An aspartate on a helix of trehalose 6-phosphate phosphatase from Corynebacterium marks the binding site, its charge standing out beside a helical surface rich in alanine. The binder is a nanobody (VHH). Structures and binding outcomes here all come from computational prediction, and none is measured.

Target sequence: MITDLARAASLLVVTDFDGTLAPLDPDPQAVIAHPDALTALRTLAALPGTEVVVLSGRHLDGLRAVCPLRDPVVLVGSHGAEPSDGAVVLDDESLAYLNHIEAELEAIAAAVPLAYVEVKPYQRVLHVAALAQQDPARADELLARAHKLDTGGRPVTPGSNIVEFSAVDVTKGDWVARRKVGVDATVFVGDDVTDESVFPVLGSRDLGVKVGGGPTGADHTVADVEAVAALFVSLAAARQQFFRD

Starting nanobody: EVQLVESGGGLVQAGDSLRLSCTASGRTSSSYAMAWFRQAPGKEREFVSVIFTFLDFTDYADSVRGRFSISADSAKNTVYLQMNSLKPEDTAVYYCAVMTFYLDPDYRGAEAYNHWGQGTQVTVSS

In silico complex, binder last:
């Protein structure tokens, strides 16, 4: 299993960040990636025919703030829409949609200083967490108004005291499916529902790993971030040896 | 601190078999790998075999490949070295070693390992 992957002429290693390389933290800016996983990923990325990608739902600047990996490790934010080596270009209709959503969300937040709109390259996000601490009924009202906006079928992602509107319908699975073309073997490791889009696109020579319990489309499961680190250390060691032999 | 205790050494004749054991105890955090090294009189400590504890990855020095077999029992925190078809050249003190964090060194090098046992003597007579 690991031995077969380690001997692939070309290997793509794709990993989520939060809950996979770094334990989840109530403060999303306080997350710390497992240092042995980082070392293993850097080792892998330096080997011949080996590409390492951190594929995250965080927007790219937010990912860079918490993930210390750099070139040759590739960082991809916004569920695949925001690669460090080339961004999705929005057409006029998509830009008009984002401007419209932004204006609507600003109007919803206008009368409430504790609510605000976050502007990302491909999304607009209504935040009501601070409001919810003081007036949870009012926070729910703002989220309900946001959920009534006309999106034309574009993605809407609810979260804890947020709602995110996206101009692009790109999944982690879509990104992996495109990037793995021509690659002999692909490894994907992830812990969240957004990572579940990847497992169906993996083939018989590929490895999909779910972190934590629960139903999954992955063929394999590991318990936690420590086990992810051990997986990457073992893969790095085996692939280093393959190139020495 | 992790403590490693080797056992199973002894005096045997060429062609015989021995099984070494190494048991980890103390503060037993996760380990990435457990390895055997050996040191013959007047020689440098050399790599014998390694097992990565979470995965089915093992490796061996060329001089022992096909004769020695490494295995682990996670429930007992123990790694074993089955040594078959022993030769007088296998005479050495055998050391168990553990990798508890990853420093990106070659795992065949002693510098990859953070904790070491005291060693057990293996003597193979002609």

Numbering is sequential along each chain, with no antibody scheme applied. The aspartate is target D36, which hydrogen-bonds to binder Y32 in CDR1 and the backbone of Y102 in CDR3. CDR2 lies along the target helix that carries A230 to A238, while binder D106 forms a salt bridge with target R244.

## Round 1: positions 32, 56, 57, 107

The binder substitutions are Y to D at position 32, D to G at 56, F to P at 57 and Y to S at 107. Y32 contacts target D36, A230 and V233, F57 covers A237 and A238, and Y107 meets A237 and Q241. D56 has no stable partner.

Against the target, this entry is a large predicted regression from the running best, still the starting design. The model cannot place the variant reliably. Losing aromatic surface is a plausible cause, though no single substitution can be blamed.

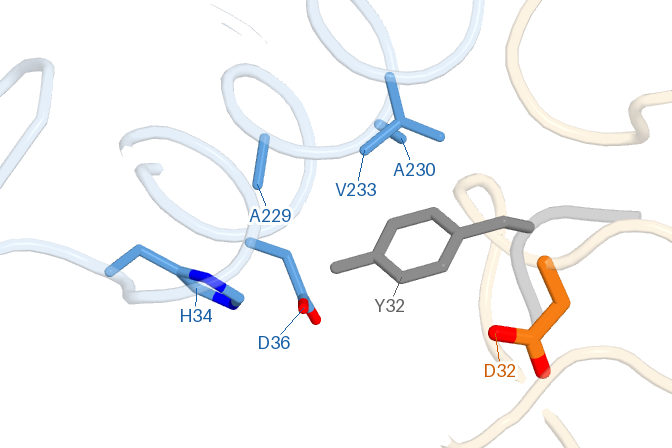
Y to D at position 32, overlaid on the earlier pose near target D36, A230 and V233, with the old side chain gray, the new one orange and target residues blue. The close-ups each come from a single predicted structure, whose polar contacts are dashed; some don't hold up in repeat predictions, and the text doesn't count them.

## Round 2: positions 32, 52, 104, 107

This round combines Y to W at position 32, F to W at 52, D to E at 104 and Y to N at 107. Binder Y32 and Y107 hydrogen-bond to target D36 and Q241 respectively, F52 rests on V233 and A237, and D104 makes no lasting contact.

The annotation is a much worse predicted binder. No dependable pose emerges, perhaps because the tryptophans crowd the interface or asparagine covers too little of it.

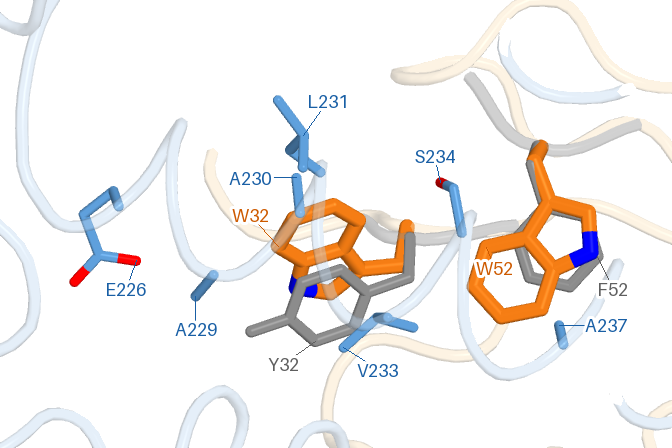
Y to W at position 32 and F to W at 52, overlaid on the earlier pose near target A230, V233 and A237.

## Round 3: position 103

The substitution is L to D at position 103, in CDR3, where the leucine has no consistent target contact.

Set against the running best, the variant is predicted to bind more strongly, and it is carried forward. D103 only grazes target T39, and binder L55 loses target S234. These contacts do not explain the gain.

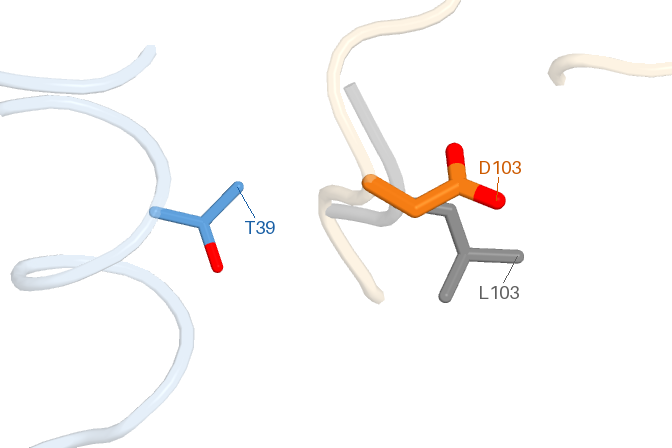
L to D at position 103, beside target T39.

## Round 4: positions 32, 57, 100, 106

The substitutions are Y to W at position 32, F to M at 57, T to Y at 100 and D to Y at 106. Binder Y32 hydrogen-bonds to target D36, which T100 brushes. F57 sits against target I2 and A238, and D106 pairs with R244.

This entry is a large computed regression, with no trustworthy placement. Removing the salt bridge while adding bulk near D36 may be responsible, but the effects cannot be separated.

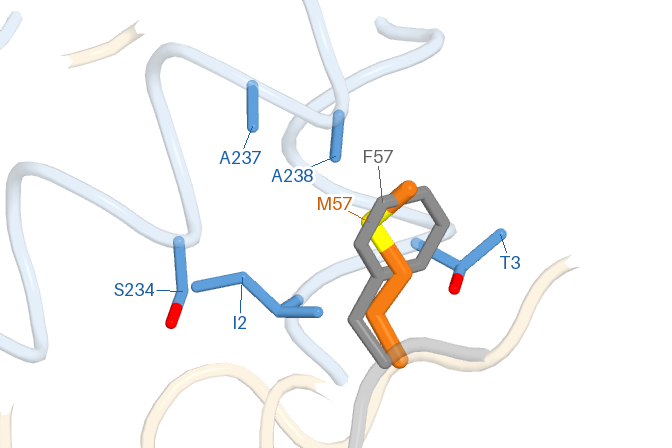
F to M at position 57, overlaid on the earlier pose near target I2, A237 and A238.

## Round 5: position 101

F to K at position 101 replaces a CDR3 ring that only skims target D36.

The prediction marks it a better binder, and it becomes the running best. K101 touches D36 just as lightly. A positive charge near that carboxylate may help, although no salt bridge appears.

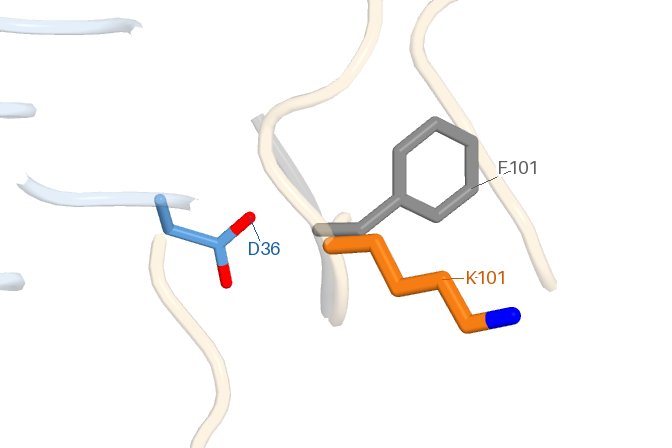
F to K at position 101, beside target D36.

## Round 6: position 52

F to M at position 52 replaces the CDR2 ring lying across target V233, S234 and A237.

The variant is a weaker predicted binder than the running best, so F52 stays. Methionine loses V233 and scarcely reaches S234 and A237. A flat, rigid ring probably covers these short side chains better than a flexible chain does.

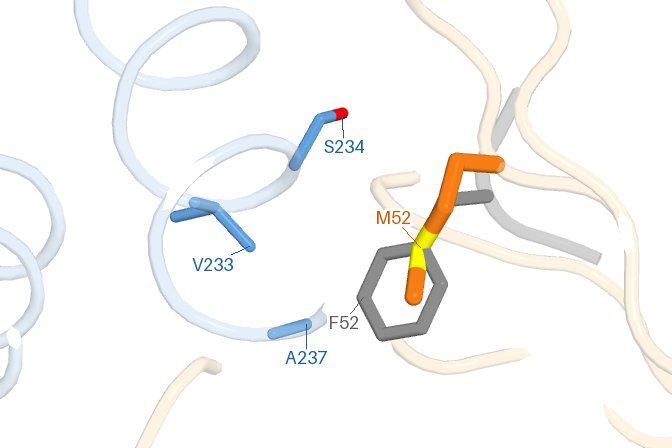
F to M at position 52, against target V233, S234 and A237.

## Round 7: position 32

Y to W at position 32 now comes alone. The tyrosine hydrogen-bonds to target D36 and nestles against A229, A230 and V233.

The modelled result is a large regression, and Y32 stays. Yet W32 keeps these partners, including a hydrogen bond to D36, and adds target H34 and E226. The contacts do not account for the loss, though the larger ring may fit with strain. This substitution could also have contributed in rounds 2 and 4.

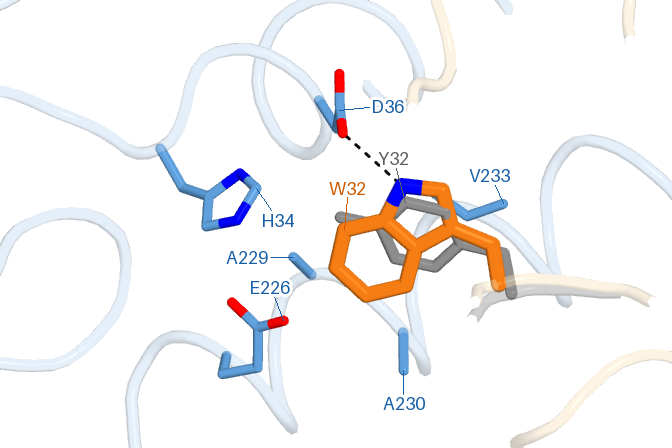
Y to W at position 32, among target H34, D36, E226 and V233.

## Round 8: positions 54, 55, 57, 104

The substitutions are F to I at position 54, L to F at 55, F to Y at 57 and D to G at 104. In CDR2, F54 contacts target V222, A230 and L231, L55 touches I2, and F57 meets A237, A238 and Q241. D104 lacks a regular partner.

The annotation is a better predicted binder, and all four are carried forward. I54 retains A230 and L231, F55 spreads over target M1, I2, V209, H220 and L231, and Y57 rests on I2 and A238. G104 grazes target T39 and Q240. Elsewhere, binder D106 and R108 gain packing against R244 and Q241 respectively, while F52 loses V233. The reach of F55 into a largely nonpolar patch is an appealing explanation, but no variant isolates it.

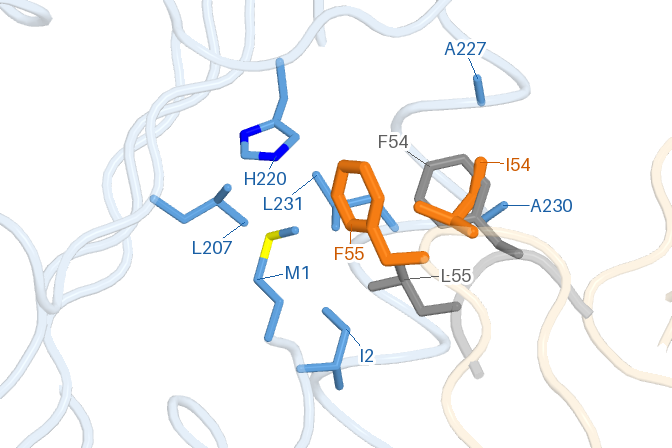
F to I at position 54 and L to F at 55, near target M1, I2, H220, A230 and L231.

## Round 9: positions 32, 52, 55, 108

This round makes Y to S at position 32, F to H at 52, F to Q at 55 and R to Q at 108. Binder Y32 holds target D36, F52 covers S234 and A237, F55 occupies the patch around I2, and R108 leans on Q241.

Set against the running best, the variant is expected to bind far more weakly. Its pose is unresolved. Trading aromatic rings for smaller polar groups likely removes important packing.

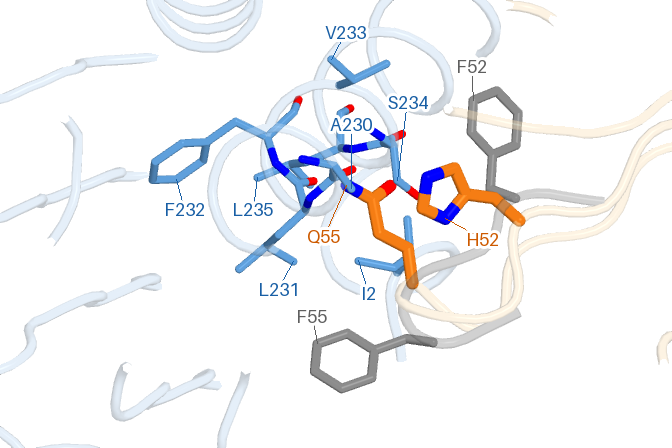
F to Q at position 55 and F to H at 52, overlaid on the earlier pose near target I2, L231 and S234.

## Round 10: position 102

Y to F at position 102 removes the hydroxyl from a ring contacting target D36, T39, A40, V233 and A236.

This entry shows essentially no predicted change, and Y102 stays. F102 keeps the same packing and the backbone hydrogen bond to D36, suggesting that the hydroxyl adds little. Binder G104 gains a backbone hydrogen bond to target Q240, while F55 loses V209.

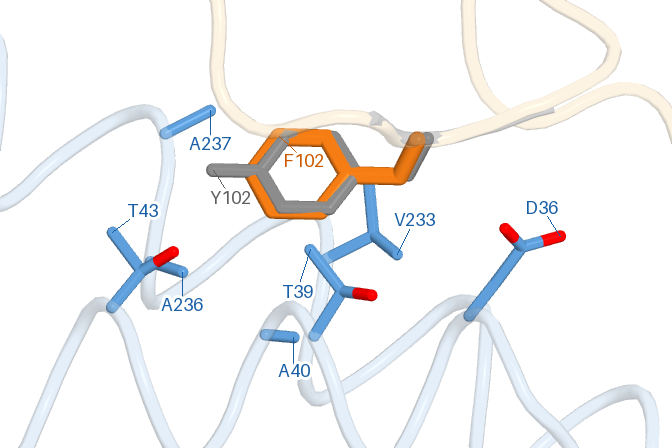
Y to F at position 102, among target D36, T39, A40, V233 and A236.

## Round 11: positions 52, 57, 100, 102

The substitutions are F to T at position 52, Y to S at 57, T to K at 100 and Y to S at 102. Binder F52 meets target S234 and A237, Y57 meets I2 and A238, T100 brushes D36, and Y102 spans the helices bearing D36 and V233.

The prediction marks it a far worse binder, with no settled pose. Threonine and serine are probably too small to replace the rings, and the share due to K100 is unknown.

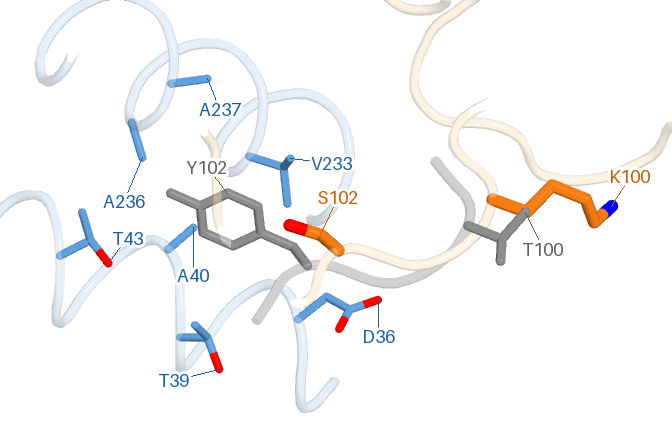
Y to S at position 102 and T to K at 100, near target D36, T39 and V233.

## Round 12: positions 57, 104, 106, 108

This round combines Y to W at position 57, G to D at 104, D to E at 106 and R to N at 108. Binder Y57 contacts target I2 and A238, G104 skims T39 and Q240, D106 pairs with R244, and R108 rests on Q241.

The variant is a weaker computed binder than the running best and is dropped. W57 adds a hydrogen bond to target T3, D104 hydrogen-bonds to T43 and Q240, and E106 preserves the salt bridge. However, N108 hardly reaches Q241, and F55 loses V209. The new polar bonds may not repay the lost packing and the cost of shedding water.

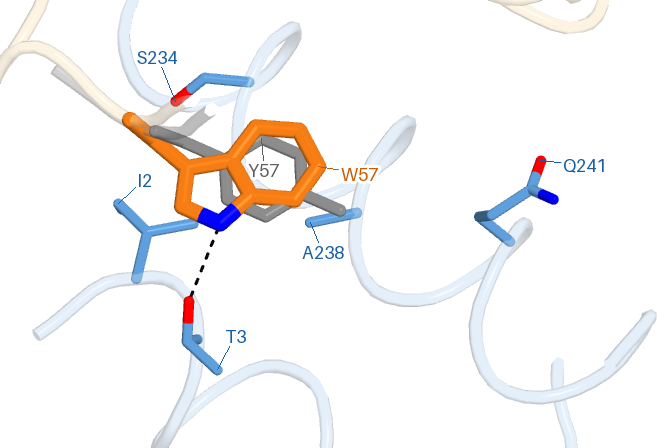
Y to W at position 57, near target I2, T3 and A238.

## Round 13: position 107

Y to P at position 107 replaces a CDR3 ring lying on target A237 and Q241.

This entry is a predicted regression, so Y107 stays. P107 keeps only A237. Binder I54 loses L231 and F55 loses V209 and H220, although Y57 gains A237. Target R244 acquires a salt bridge with binder D59 but also sits near the like charge of R108. Such scattered changes suggest that the nanobody shifts on the target.

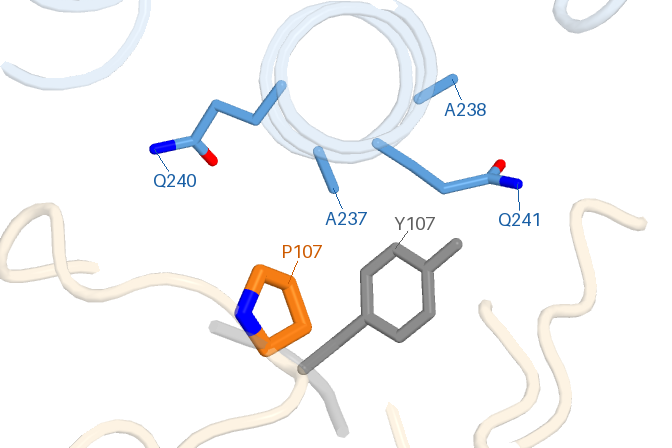
Y to P at position 107, near target A237 and Q241.

## Round 14: position 101

K to R at position 101 exchanges a lysine in marginal contact with target D36.

The annotation is a neutral predicted change, and K101 stays. Arginine likewise only brushes D36, consistent with charge mattering more here than shape.

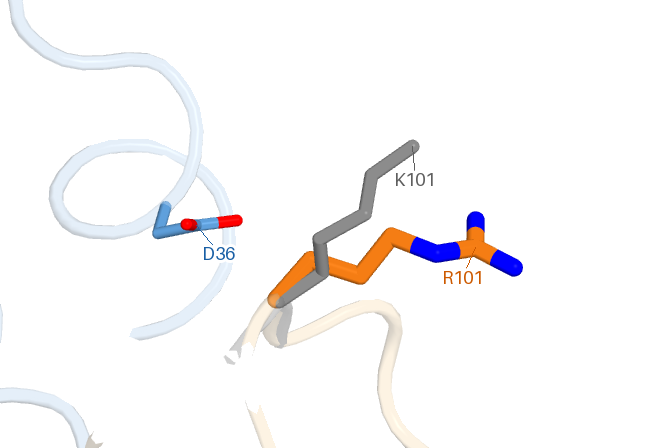
K to R at position 101, beside target D36.

## Round 15: position 104

G to T at position 104 adds a branched side chain where CDR3 grazes target T39 and Q240.

Set against the running best, the variant is predicted to bind more weakly, so G104 stays. T104 finds no stable partner. Binder F55, D106 and R108 lose packing on target V209, R244 and Q241 respectively. Meanwhile F52 gains V233, Y57 gains A237, and the I54 backbone hydrogen-bonds to S234. Threonine may favor a less suitable loop shape than glycine allows.

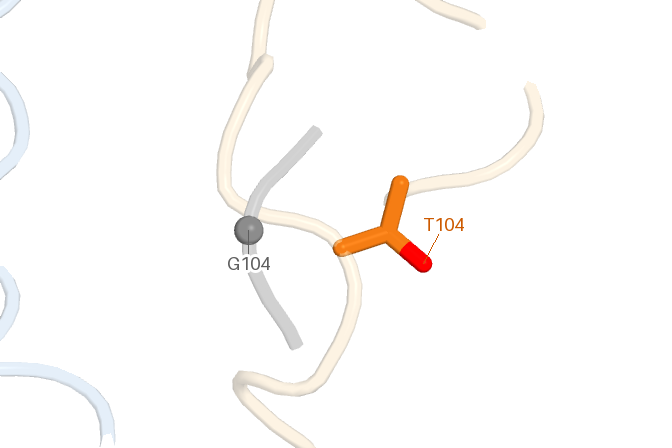
G to T at position 104, with no target residue close enough to draw.

## The resulting design

The overall best is the round 8 design, predicted to bind far better than the start. It carries I54, F55, Y57, K101, D103 and G104.

Final sequence: EVQLVESGGGLVQAGDSLRLSCTASGRTSSSYAMAWFRQAPGKEREFVSVIFTIFDYTDYADSVRGRFSISADSAKNTVYLQMNSLKPEDTAVYYCAVMTKYDGPDYRGAEAYNHWGQGTQVTVSS

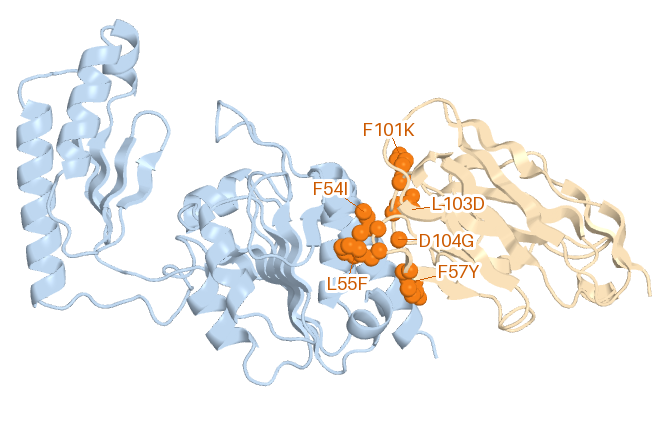
The final complex, with the target pale blue, the binder pale orange and side chains that differ from the start as orange spheres.

The predictions favor aromatic rings laid over this target's short helical side chains: tyrosine at binder position 32 beside target D36, phenylalanine at 52 over S234 and A237, tyrosine or phenylalanine at 102 between the helices, and tyrosine at 107 against A237 and Q241. Binder I54, F55, Y57 and G104 are favored as a group, with F55 covering the patch around target I2 and L231.

At the margins, the predictions favor lysine or arginine at 101 and aspartate at 103. The best model also pairs binder S30 with target E226, D106 with R244 and R108 with Q241, though none of these is tested alone. The predictions argue against tryptophan at 32, methionine at 52, threonine at 104, proline at 107, and replacing several interface rings with small or polar residues at once.